# Substitutions at an antibody interface with an Actinomycetes cupin

The surface this antibody Fv covers combines an acidic loop, a short helix beside it, the edge of a strand and a tryptophan-bearing helix near the C-terminus. It belongs to a cupin from Actinomycetes, whose sequence here may be a single domain. All structures are modeled, so every effect on binding is a prediction rather than a measurement.

Target: MFTYAFFVPAGVWDPPHHHCADVHLIVLSGELRLGIGEEFTPSAAETFPSGRFLHVPAGRAHFDGAEVDTVLIGTAVGPWSTEYVSSAWAEGG

Starting Fv: VH: QVQLQQSGAELVKPGASVKISCKASGYTFPKDYMNWVKQRPGKGLEWIGQIRPYNGKTNYNGKFKGKATLTADKSSSTAYMQFSSLTSEDSAVYFCARRPAKSPNALDYWGQGTTLTVSS VL: DIQMTQTTSSLSASLGDRVSISCRASQDIGRFLNWYQQKPDGTVKLLIHYNGTLVSGVPSRFSGSGFGTDYSLTITNLEQEDIATYFCQQAYDLPWTFGAGTKLEIK

Co-folded model of the target and the binder:
């Protein structure tokens, strides 16, 4: 298990993706936007202000970003991976 | 190289139906969205809807729901848009355009357009 | 639905000029704003996505700027091939919507 800090610059977004491990985060500063699903519709993203905790289960497709500089603190177990939904479409959906 | 080749111009009577095709090449057709856009002279561009060919999932602009039907044939890499109950308001140029699934919702490649004329 | 407004319907300029085309959203759309060029023959291509990212092959004299509700497309060193109609499009919420377009002419 390891702890990490993650900086999301204002205006940076990741399209729909998932991770092989559970993601546990707290928003240290700024405001994280995160939506669940395989469709990249920014208006559907939930807003997580500073102090909010969130958990994204392993395998759960999501898209996330920020419109203000945002710092996250998180924990993870084992190897980290990011699999984009667009690269997995040949496998079904 | 990505190409979208649309079917030719259509001249139809009011009340008829028409089906416009868009054949894609140069990319993995089922993975990305195919979008349709209407352009009337002096009216700008109107988004009609999109389809993801891999699973047939659609989103429609409410203005065109019940008017347009989007389908796709993965085996021929061809998307279709069918209109029913045509009126003169449907006379326009219609474009197909690709939206990559992982992009910021941009229409990165456009077909040449198909002119539809509904004459009374 | 998010309304996109391009208040200038046509614009005349000389070769070598710098021009800016304005676009306003009816609500905050962040950086989810795209620009398209439609040539006189009707062909359409994407110029800029995500507010300021130039599409590969688009000349660097094109740039996009803005944030929130107010955006502009800037063309420097205007060339004959830049005669076209320019549309903005919001990519924030369905349905995707476009501005009415700004027609650029070279005098």
């Amino acid at each position: 298990m390891f702890t990490y800090a993650f900086f999301v610059p204002a205006g940076v977004w990741d399209p729909p993706h998932h991770h092989c491990a559970d993601v546990h985060l707290i928003v240290l500063s700024g405001e994280l936007r995160l939506g669940i699903g395989e469709e990249f519709t920014p208006s559907a993203a939930e807003t997580f202000p500073s102090g909010r905790f969130l958990h994204v289960p392993a395998g759960r497709a999501h898209f996330d970003g920020a419109e203000v500089d945002t710092v996250l603190i998180g924990t993870a177990v084992g190897p980290w991976s990011t699999e984009y939904v667009s690269s997995a479409w040949a496998e079904g959906g | 190289q990505v190409q979208l080749q649309q079917s030719g111009a259509e001249l139809v009577k009011p009340g008829a139906s028409v089906k416009i095709s868009c054949k894609a090449s140069g990319y993995t057709f089922p993975k990305d969205y195919m979008n349709w856009v209407k352009q009337r002279p002096g009216k700008g561009l109107e988004w009609i809807g999109q389809i993801r060919p891999y699973n047939g999932k659609t989103n429609y602009n409410g203005k065109f729901k019940g008017k347009a039907t989007l389908t796709a044939d993965k085996s021929s890499s061809t998307a279709y848009m069918q209109f029913s109950s045509l009126t003169s308001e449907d006379s326009a140029v219609y474009f197909c355009a690709r939206r990559p699934a992982k992009s910021p919702n941009a229409l990165d490649y456009w077909g040449q357009g198909t002119t539809l004329t509904v004459s009374s | 639905d998010i309304q996109m407004t391009q208040t200038t319907s046509s614009l005349s300029a000389s070769l070598g000029d710098r021009v800016s085309i304005s676009c306003r959203a009816s609500q905050d759309i962040g950086r989810f704003l795209n620009w398209y060029q439609q040539k006189p023959d009707g062909t359409v291509k994407l110029l800029i996505h995500y507010n300021g990212t130039l599409v590969s092959g688009v000349p660097s004299r094109f740039s996009g700027s803005g944030f929130g509700t107010d955006y502009s497309l800037t063309i420097t060193n205007l060339e004959q091939e830049d005669i076209a109609t320019y549309f903005c499009q919001q990519a924030y919420d369905l349905p995707w919507t476009f501005g009415a377009g700004t027609k650029l002419e070279i005098k």

Numbering runs sequentially along each chain. Initially, the heavy chain engages target Glu39 and Trp89, while the light chain covers target Trp13, Phe40, Pro42 and Ser43.

## Step 1: heavy-chain K31R, K57R, S103E and light-chain G30R

For the variant with these substitutions, binding to the target probably improves. Light-chain Gly30, in CDR-L1, only grazes target Glu67, whereas arginine forms a salt bridge with it and packs against target Arg33 despite their like charges.

Heavy-chain Arg31 lies against target Trp89 as lysine did, Arg57 just reaches target Glu39, and Glu103 gives up serine's faint touch on target Phe40. The salt bridge is a plausible contributor, but no substitution is tested alone. All are carried forward.

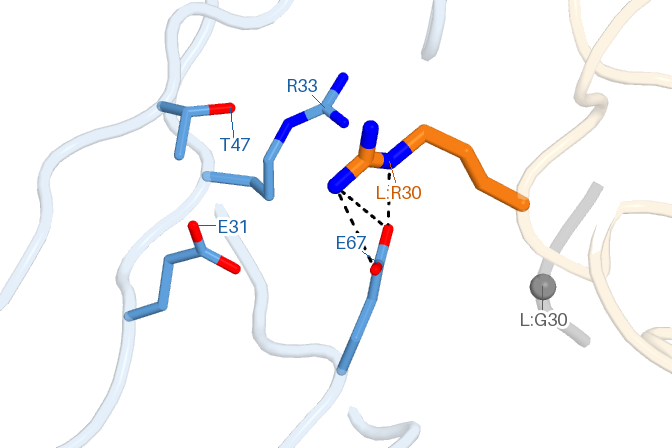
Light-chain G30R near target Arg33 and Glu67, with the old side chain gray, the new one orange and target residues blue. Only one of the repeated predictions is pictured each time, with dashes for its possible hydrogen bonds; some don't hold up in repeat predictions, and the text doesn't count them.

## Step 2: light-chain L94Y

The binder bearing L94Y is predicted to outperform the current lead. Leucine at this CDR-L3 position makes no steady contact. Tyrosine packs on target Glu39 and Thr41 and hydrogen-bonds to Glu39 and the Phe40 backbone.

Meanwhile, heavy-chain Asn59 replaces Tyr33 as a hydrogen-bond partner of target Glu39. A polar side chain may suit this acidic loop better than leucine does. L94Y is kept.

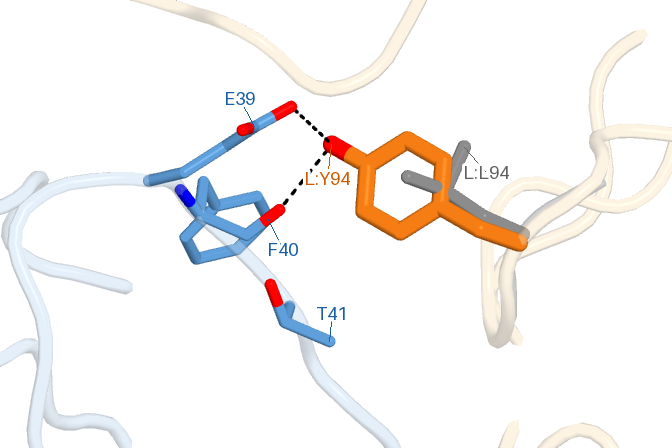
Light-chain L94Y beside target Glu39, Phe40 and Thr41.

## Step 3: heavy-chain R31K and light-chain R30I

The modeled interface after R31K and R30I is much less stable. Heavy-chain Lys31 still rests on target Trp89. Light-chain Ile30 preserves the packing on target Arg33 and Glu67 but cannot form a salt bridge.

Light-chain Arg31 picks up a bridge to target Glu67, yet contacts with target Pro15, Glu39 and Phe40 are lost elsewhere. Charge at light-chain position 30 may matter, though the heavy-chain substitution could share responsibility. Neither is kept.

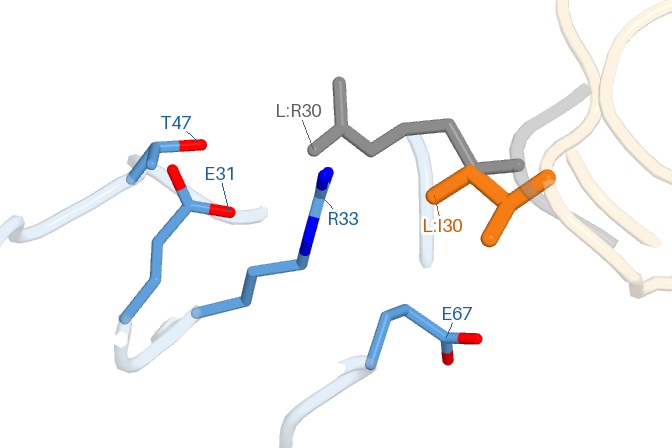
Light-chain R30I near target Arg33 and Glu67.

## Step 4: heavy-chain P30T and light-chain G52N

For the binder carrying P30T and G52N, the computed association is favored over the current lead. Heavy-chain position 30, in CDR-H1, only brushes target Trp89 either way, and light-chain position 52, in CDR-L2, has no steady contact before or after.

The changes appear elsewhere in the heavy chain: Arg52 gains a salt bridge with target Glu39, Tyr33 packs on target Trp89, and Arg31 shifts from Trp89 to Ala90. Both substitutions alter backbone flexibility, so either might help the loops resettle. Both join the lead.

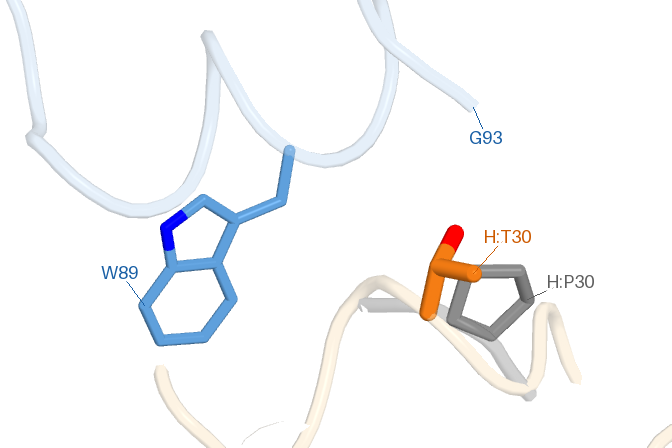
Heavy-chain P30T near target Trp89 and Gly93.

## Step 5: heavy-chain D32S, R57Q and light-chain R30M, Y92N

With these substitutions under evaluation, the result is a far looser predicted binder than the current lead. No reliable binding pose emerges, so only the former contacts can be read.

Light-chain Arg30 supplied a salt bridge to target Glu67, and Tyr92 covered target Pro42 and Ser43. Methionine lacks the charge and asparagine the ring. Heavy-chain Asp32 and Arg57 had little or no contact, making the light-chain pair likelier culprits. The lead stands.

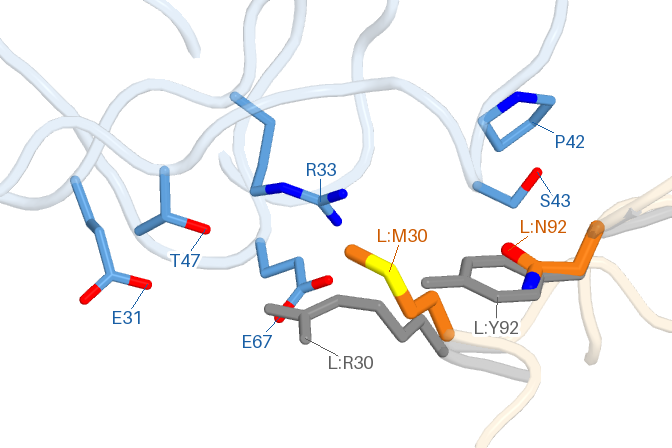
Light-chain R30M and Y92N, laid onto the earlier pose, near target Arg33, Pro42, Ser43 and Glu67.

## Step 6: heavy-chain R31K and R52F

With R31K and R52F, predicted binding comes out far weaker, and the complex cannot be modeled confidently. In the lead, heavy-chain Arg31 packs on target Ala90. Heavy-chain Arg52, in CDR-H2, pairs with target Glu39, hydrogen-bonds to the Glu38 backbone and leans on Trp89.

Phenylalanine could pack but cannot supply those polar interactions, which may explain the decline, although R31K is not ruled out. Both are discarded.

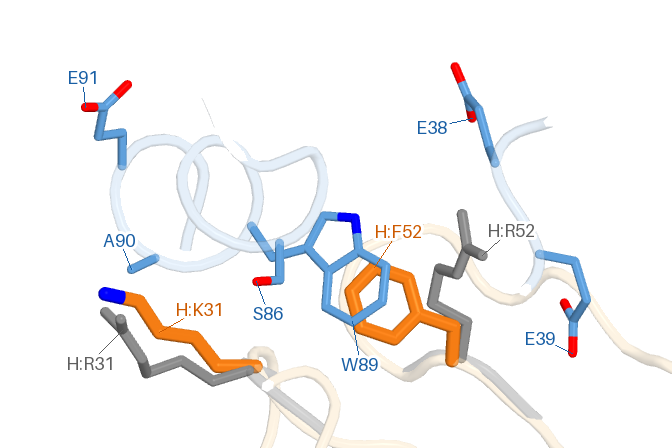
Heavy-chain R52F and R31K, laid onto the earlier pose, near target Glu38, Glu39, Trp89 and Ala90.

## Step 7: heavy-chain R99V and light-chain Y94I

For the R99V and Y94I variant, binding probably deteriorates. Heavy-chain Arg99, in CDR-H3, loses its salt bridge to target Glu39 and its hydrogen bond to the Phe40 backbone. Light-chain Ile94 retains none of tyrosine's contacts.

Heavy-chain Arg57 steps in to bridge target Glu39, apparently without making up for two nonpolar replacements beside the acidic loop. The lead is unchanged.

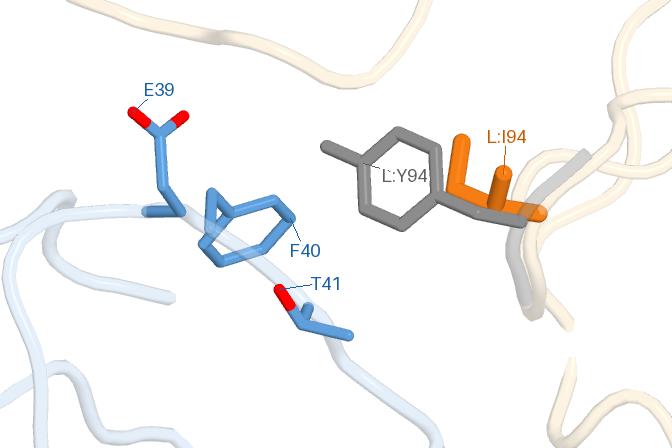
Light-chain Y94I beside target Glu39, Phe40 and Thr41.

## Step 8: heavy-chain D32T and R52Y

The binder bearing D32T and R52Y is predicted to fall far short of the current lead, and its placement is uncertain. Heavy-chain Asp32 only skimmed target Trp89, so attention falls on position 52. Tyrosine can donate a hydrogen bond, but it lacks arginine's charge for target Glu39. Neither substitution is retained.

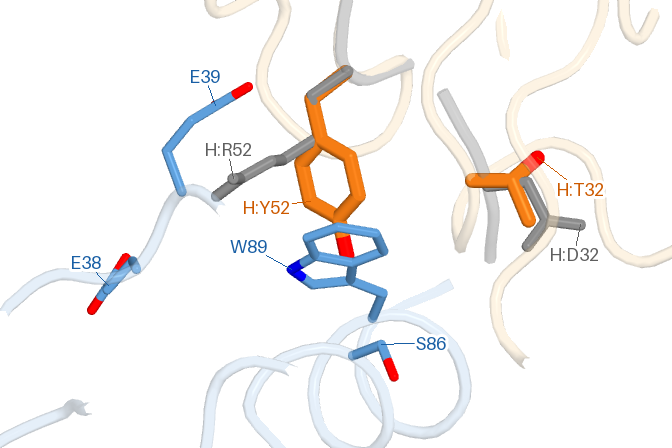
Heavy-chain R52Y and D32T, laid onto the earlier pose, near target Glu38, Glu39 and Trp89.

## Step 9: heavy-chain K102S, N105S and light-chain R30G, Y94N

After these substitutions, the interface is plausibly much less stable in the model. The CDR-H3 serines replace marginal contacts with similarly faint ones. Light-chain Gly30 gives up the bridge to target Glu67, and Asn94 has no steady contact.

Heavy-chain Arg99 also loses its bridge to target Glu39. Weaker charge pairing may be responsible, even though light-chain Arg31 again reaches target Glu67. The set is dropped.

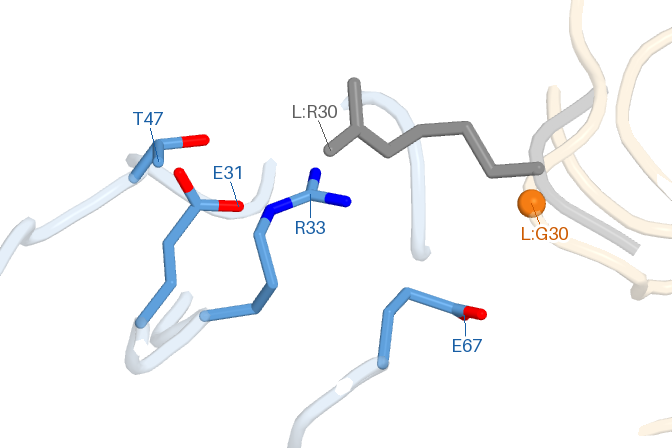
Light-chain R30G near target Arg33 and Glu67.

## Step 10: heavy-chain Y54D and light-chain Y92F

For the binder carrying Y54D and Y92F, the computed association is disfavored relative to the current lead. Light-chain Phe92 keeps tyrosine's packing and backbone hydrogen bonds at target Pro42 and Ser43.

Heavy-chain Asp54, in CDR-H2, still meets target Trp89 but no longer Gly92, and heavy-chain Arg52 loses its bridge to target Glu39. This points tentatively to the smaller, negatively charged aspartate. Neither is adopted.

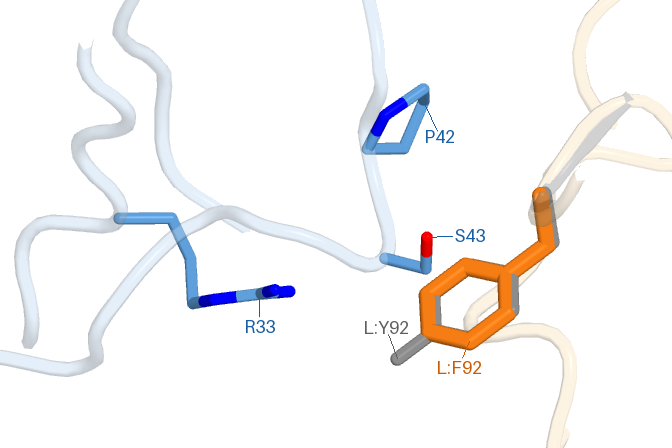
Light-chain Y92F near target Arg33, Pro42 and Ser43.

## Step 11: heavy-chain T30P, R31F and light-chain R30G, Y94L

This combination yields a much looser predicted binder than the current lead, with no dependable pose. Three substitutions restore starting residues, removing the light-chain side chains that bonded to target Glu67 and Glu39. R31F puts a ring where heavy-chain arginine met target Ala90. Their effects cannot be separated, and none is kept.

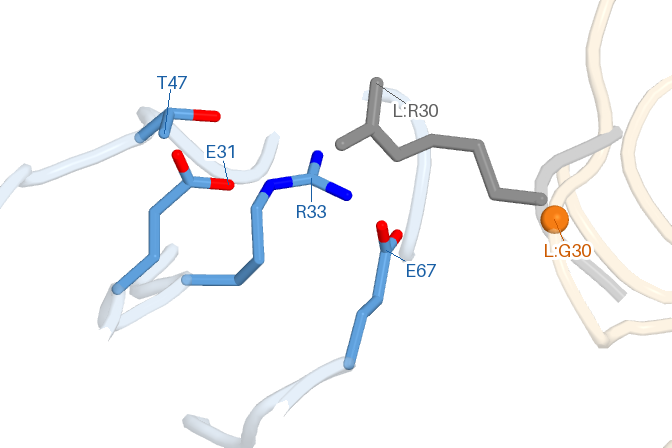
Light-chain R30G, laid onto the earlier pose, near target Arg33 and Glu67.

## Step 12: heavy-chain T30Q

With T30Q, predicted binding comes out about equal to the current lead. The longer glutamine brushes target Ala90, Gly92 and Gly93 as well as Trp89, while heavy-chain Tyr54 slips off target Gly92. This peripheral position seems to accept either polar side chain. Threonine stays.

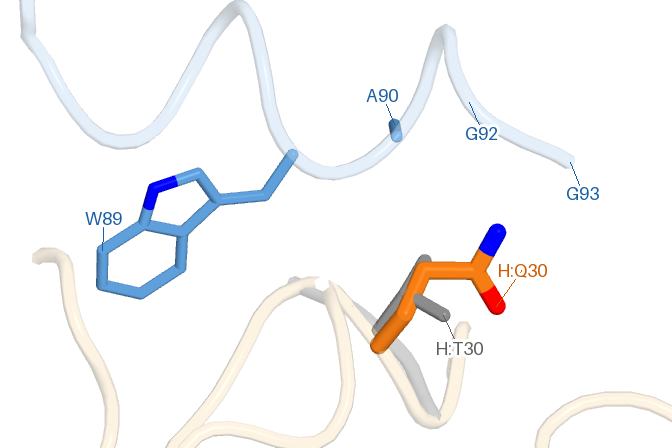
Heavy-chain T30Q near target Trp89, Ala90, Gly92 and Gly93.

## Step 13: heavy-chain R31V, R99D and light-chain R30Y, A91F

For this variant, binding probably deteriorates sharply, and no convincing complex emerges. The arginines that contacted target Ala90, Glu39 and Glu67 all disappear. Heavy-chain Asp99 could repel target Glu39, and light-chain Phe91 adds bulk where alanine just reached target Pro42. Any of these could contribute, and all are set aside.

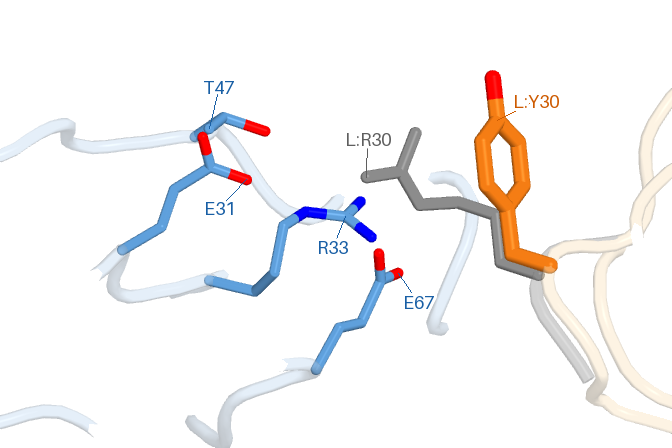
Light-chain R30Y, laid onto the earlier pose, near target Arg33 and Glu67.

## Step 14: heavy-chain R52I and light-chain F32L

The binder bearing R52I and F32L is expected to underperform the current lead by a wide margin, and its pose is unresolved. Heavy-chain Ile52 cannot pair with target Glu39. Light-chain Phe32, in CDR-L1, sat against target Trp13, Phe40 and Pro42, a hydrophobic patch that leucine may fill less well. The lead holds.

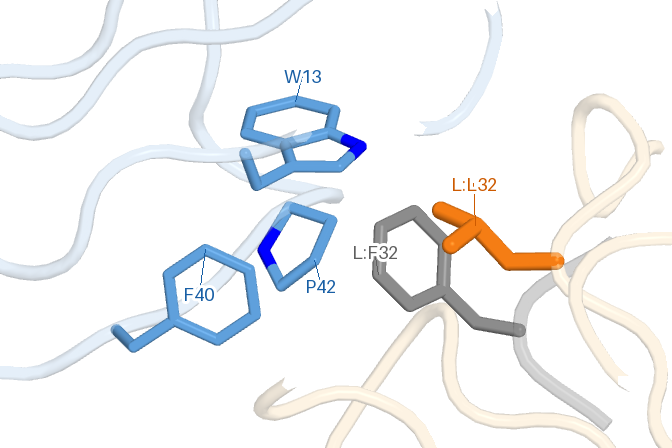
Light-chain F32L, laid onto the earlier pose, near target Trp13, Phe40 and Pro42.

## Step 15: heavy-chain Y54R and light-chain Y94K

The modeled interface after Y54R and Y94K is plausibly less stable. Heavy-chain Arg54 packs on target Trp89 and hydrogen-bonds to its backbone, but leaves Gly92. Light-chain Lys94 trades tyrosine's contacts for a salt bridge with target Glu39.

Heavy-chain Ala101 also comes away from target Trp89. Poorer packing around that helix may outweigh the new bonds, though the contacts do not settle it. Both are rejected.

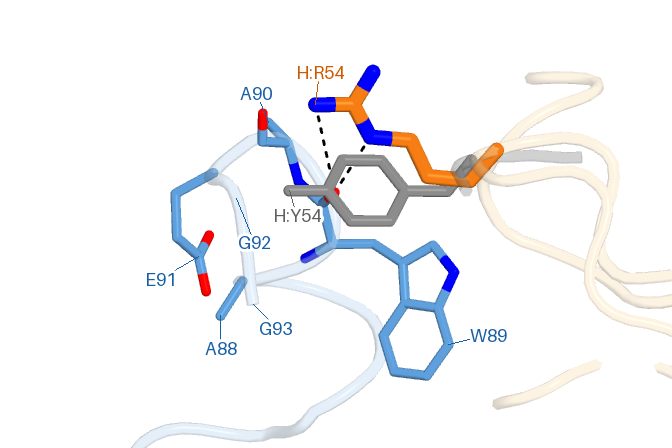
Heavy-chain Y54R near target Trp89, Ala90 and Gly92.

## Step 16: light-chain Y94S

For the binder carrying Y94S, the computed association is on par with the current lead. Serine makes none of tyrosine's contacts with target Glu39, Phe40 and Thr41, but heavy-chain Tyr33 now packs on Glu39 and hydrogen-bonds to it.

That compensation may explain the tie, and it cautions against blaming the loss of light-chain Tyr94 for earlier declines. Tyrosine is retained.

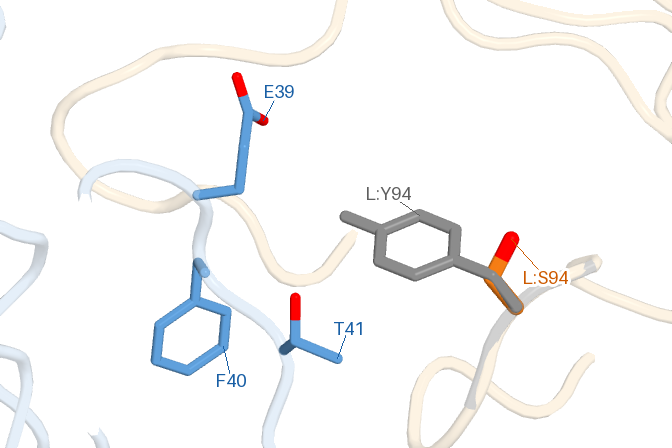
Light-chain Y94S beside target Glu39, Phe40 and Thr41.

## What the predictions favor

The best design is the lead from step 4, which is predicted to bind far better than the start and has a confidently modeled interface. It carries heavy-chain P30T, K31R, K57R and S103E with light-chain G30R, G52N and L94Y.

Final Fv: VH: QVQLQQSGAELVKPGASVKISCKASGYTFTRDYMNWVKQRPGKGLEWIGQIRPYNGRTNYNGKFKGKATLTADKSSSTAYMQFSSLTSEDSAVYFCARRPAKEPNALDYWGQGTTLTVSS VL: DIQMTQTTSSLSASLGDRVSISCRASQDIRRFLNWYQQKPDGTVKLLIHYNNTLVSGVPSRFSGSGFGTDYSLTITNLEQEDIATYFCQQAYDYPWTFGAGTKLEIK

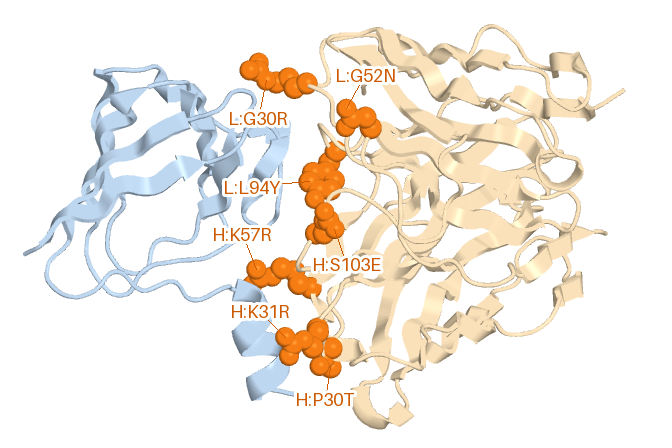
The final complex, with the target pale blue, the binder pale orange and side chains that differ from the start as orange spheres.

The predictions favor arginine opposite the target's acidic residues: heavy-chain Arg52 and Arg99 at Glu39, and light-chain Arg30 at Glu67. Every variant replacing one of them fares worse, though always alongside other substitutions.

They also favor aromatic packing, with heavy-chain Tyr33 and Tyr54 on target Trp89, and light-chain Phe32 on target Trp13, Phe40 and Pro42. At light-chain position 92, either tyrosine or phenylalanine preserves the contacts with target Pro42 and Ser43. Light-chain position 94 accepts tyrosine or serine, and heavy-chain position 30 accepts threonine or glutamine.

On this modeled evidence, avoid neutralizing or reversing the charge of those arginines, replacing heavy-chain Tyr54 with a charged residue, or shrinking the rings that cover the target's hydrophobic surface.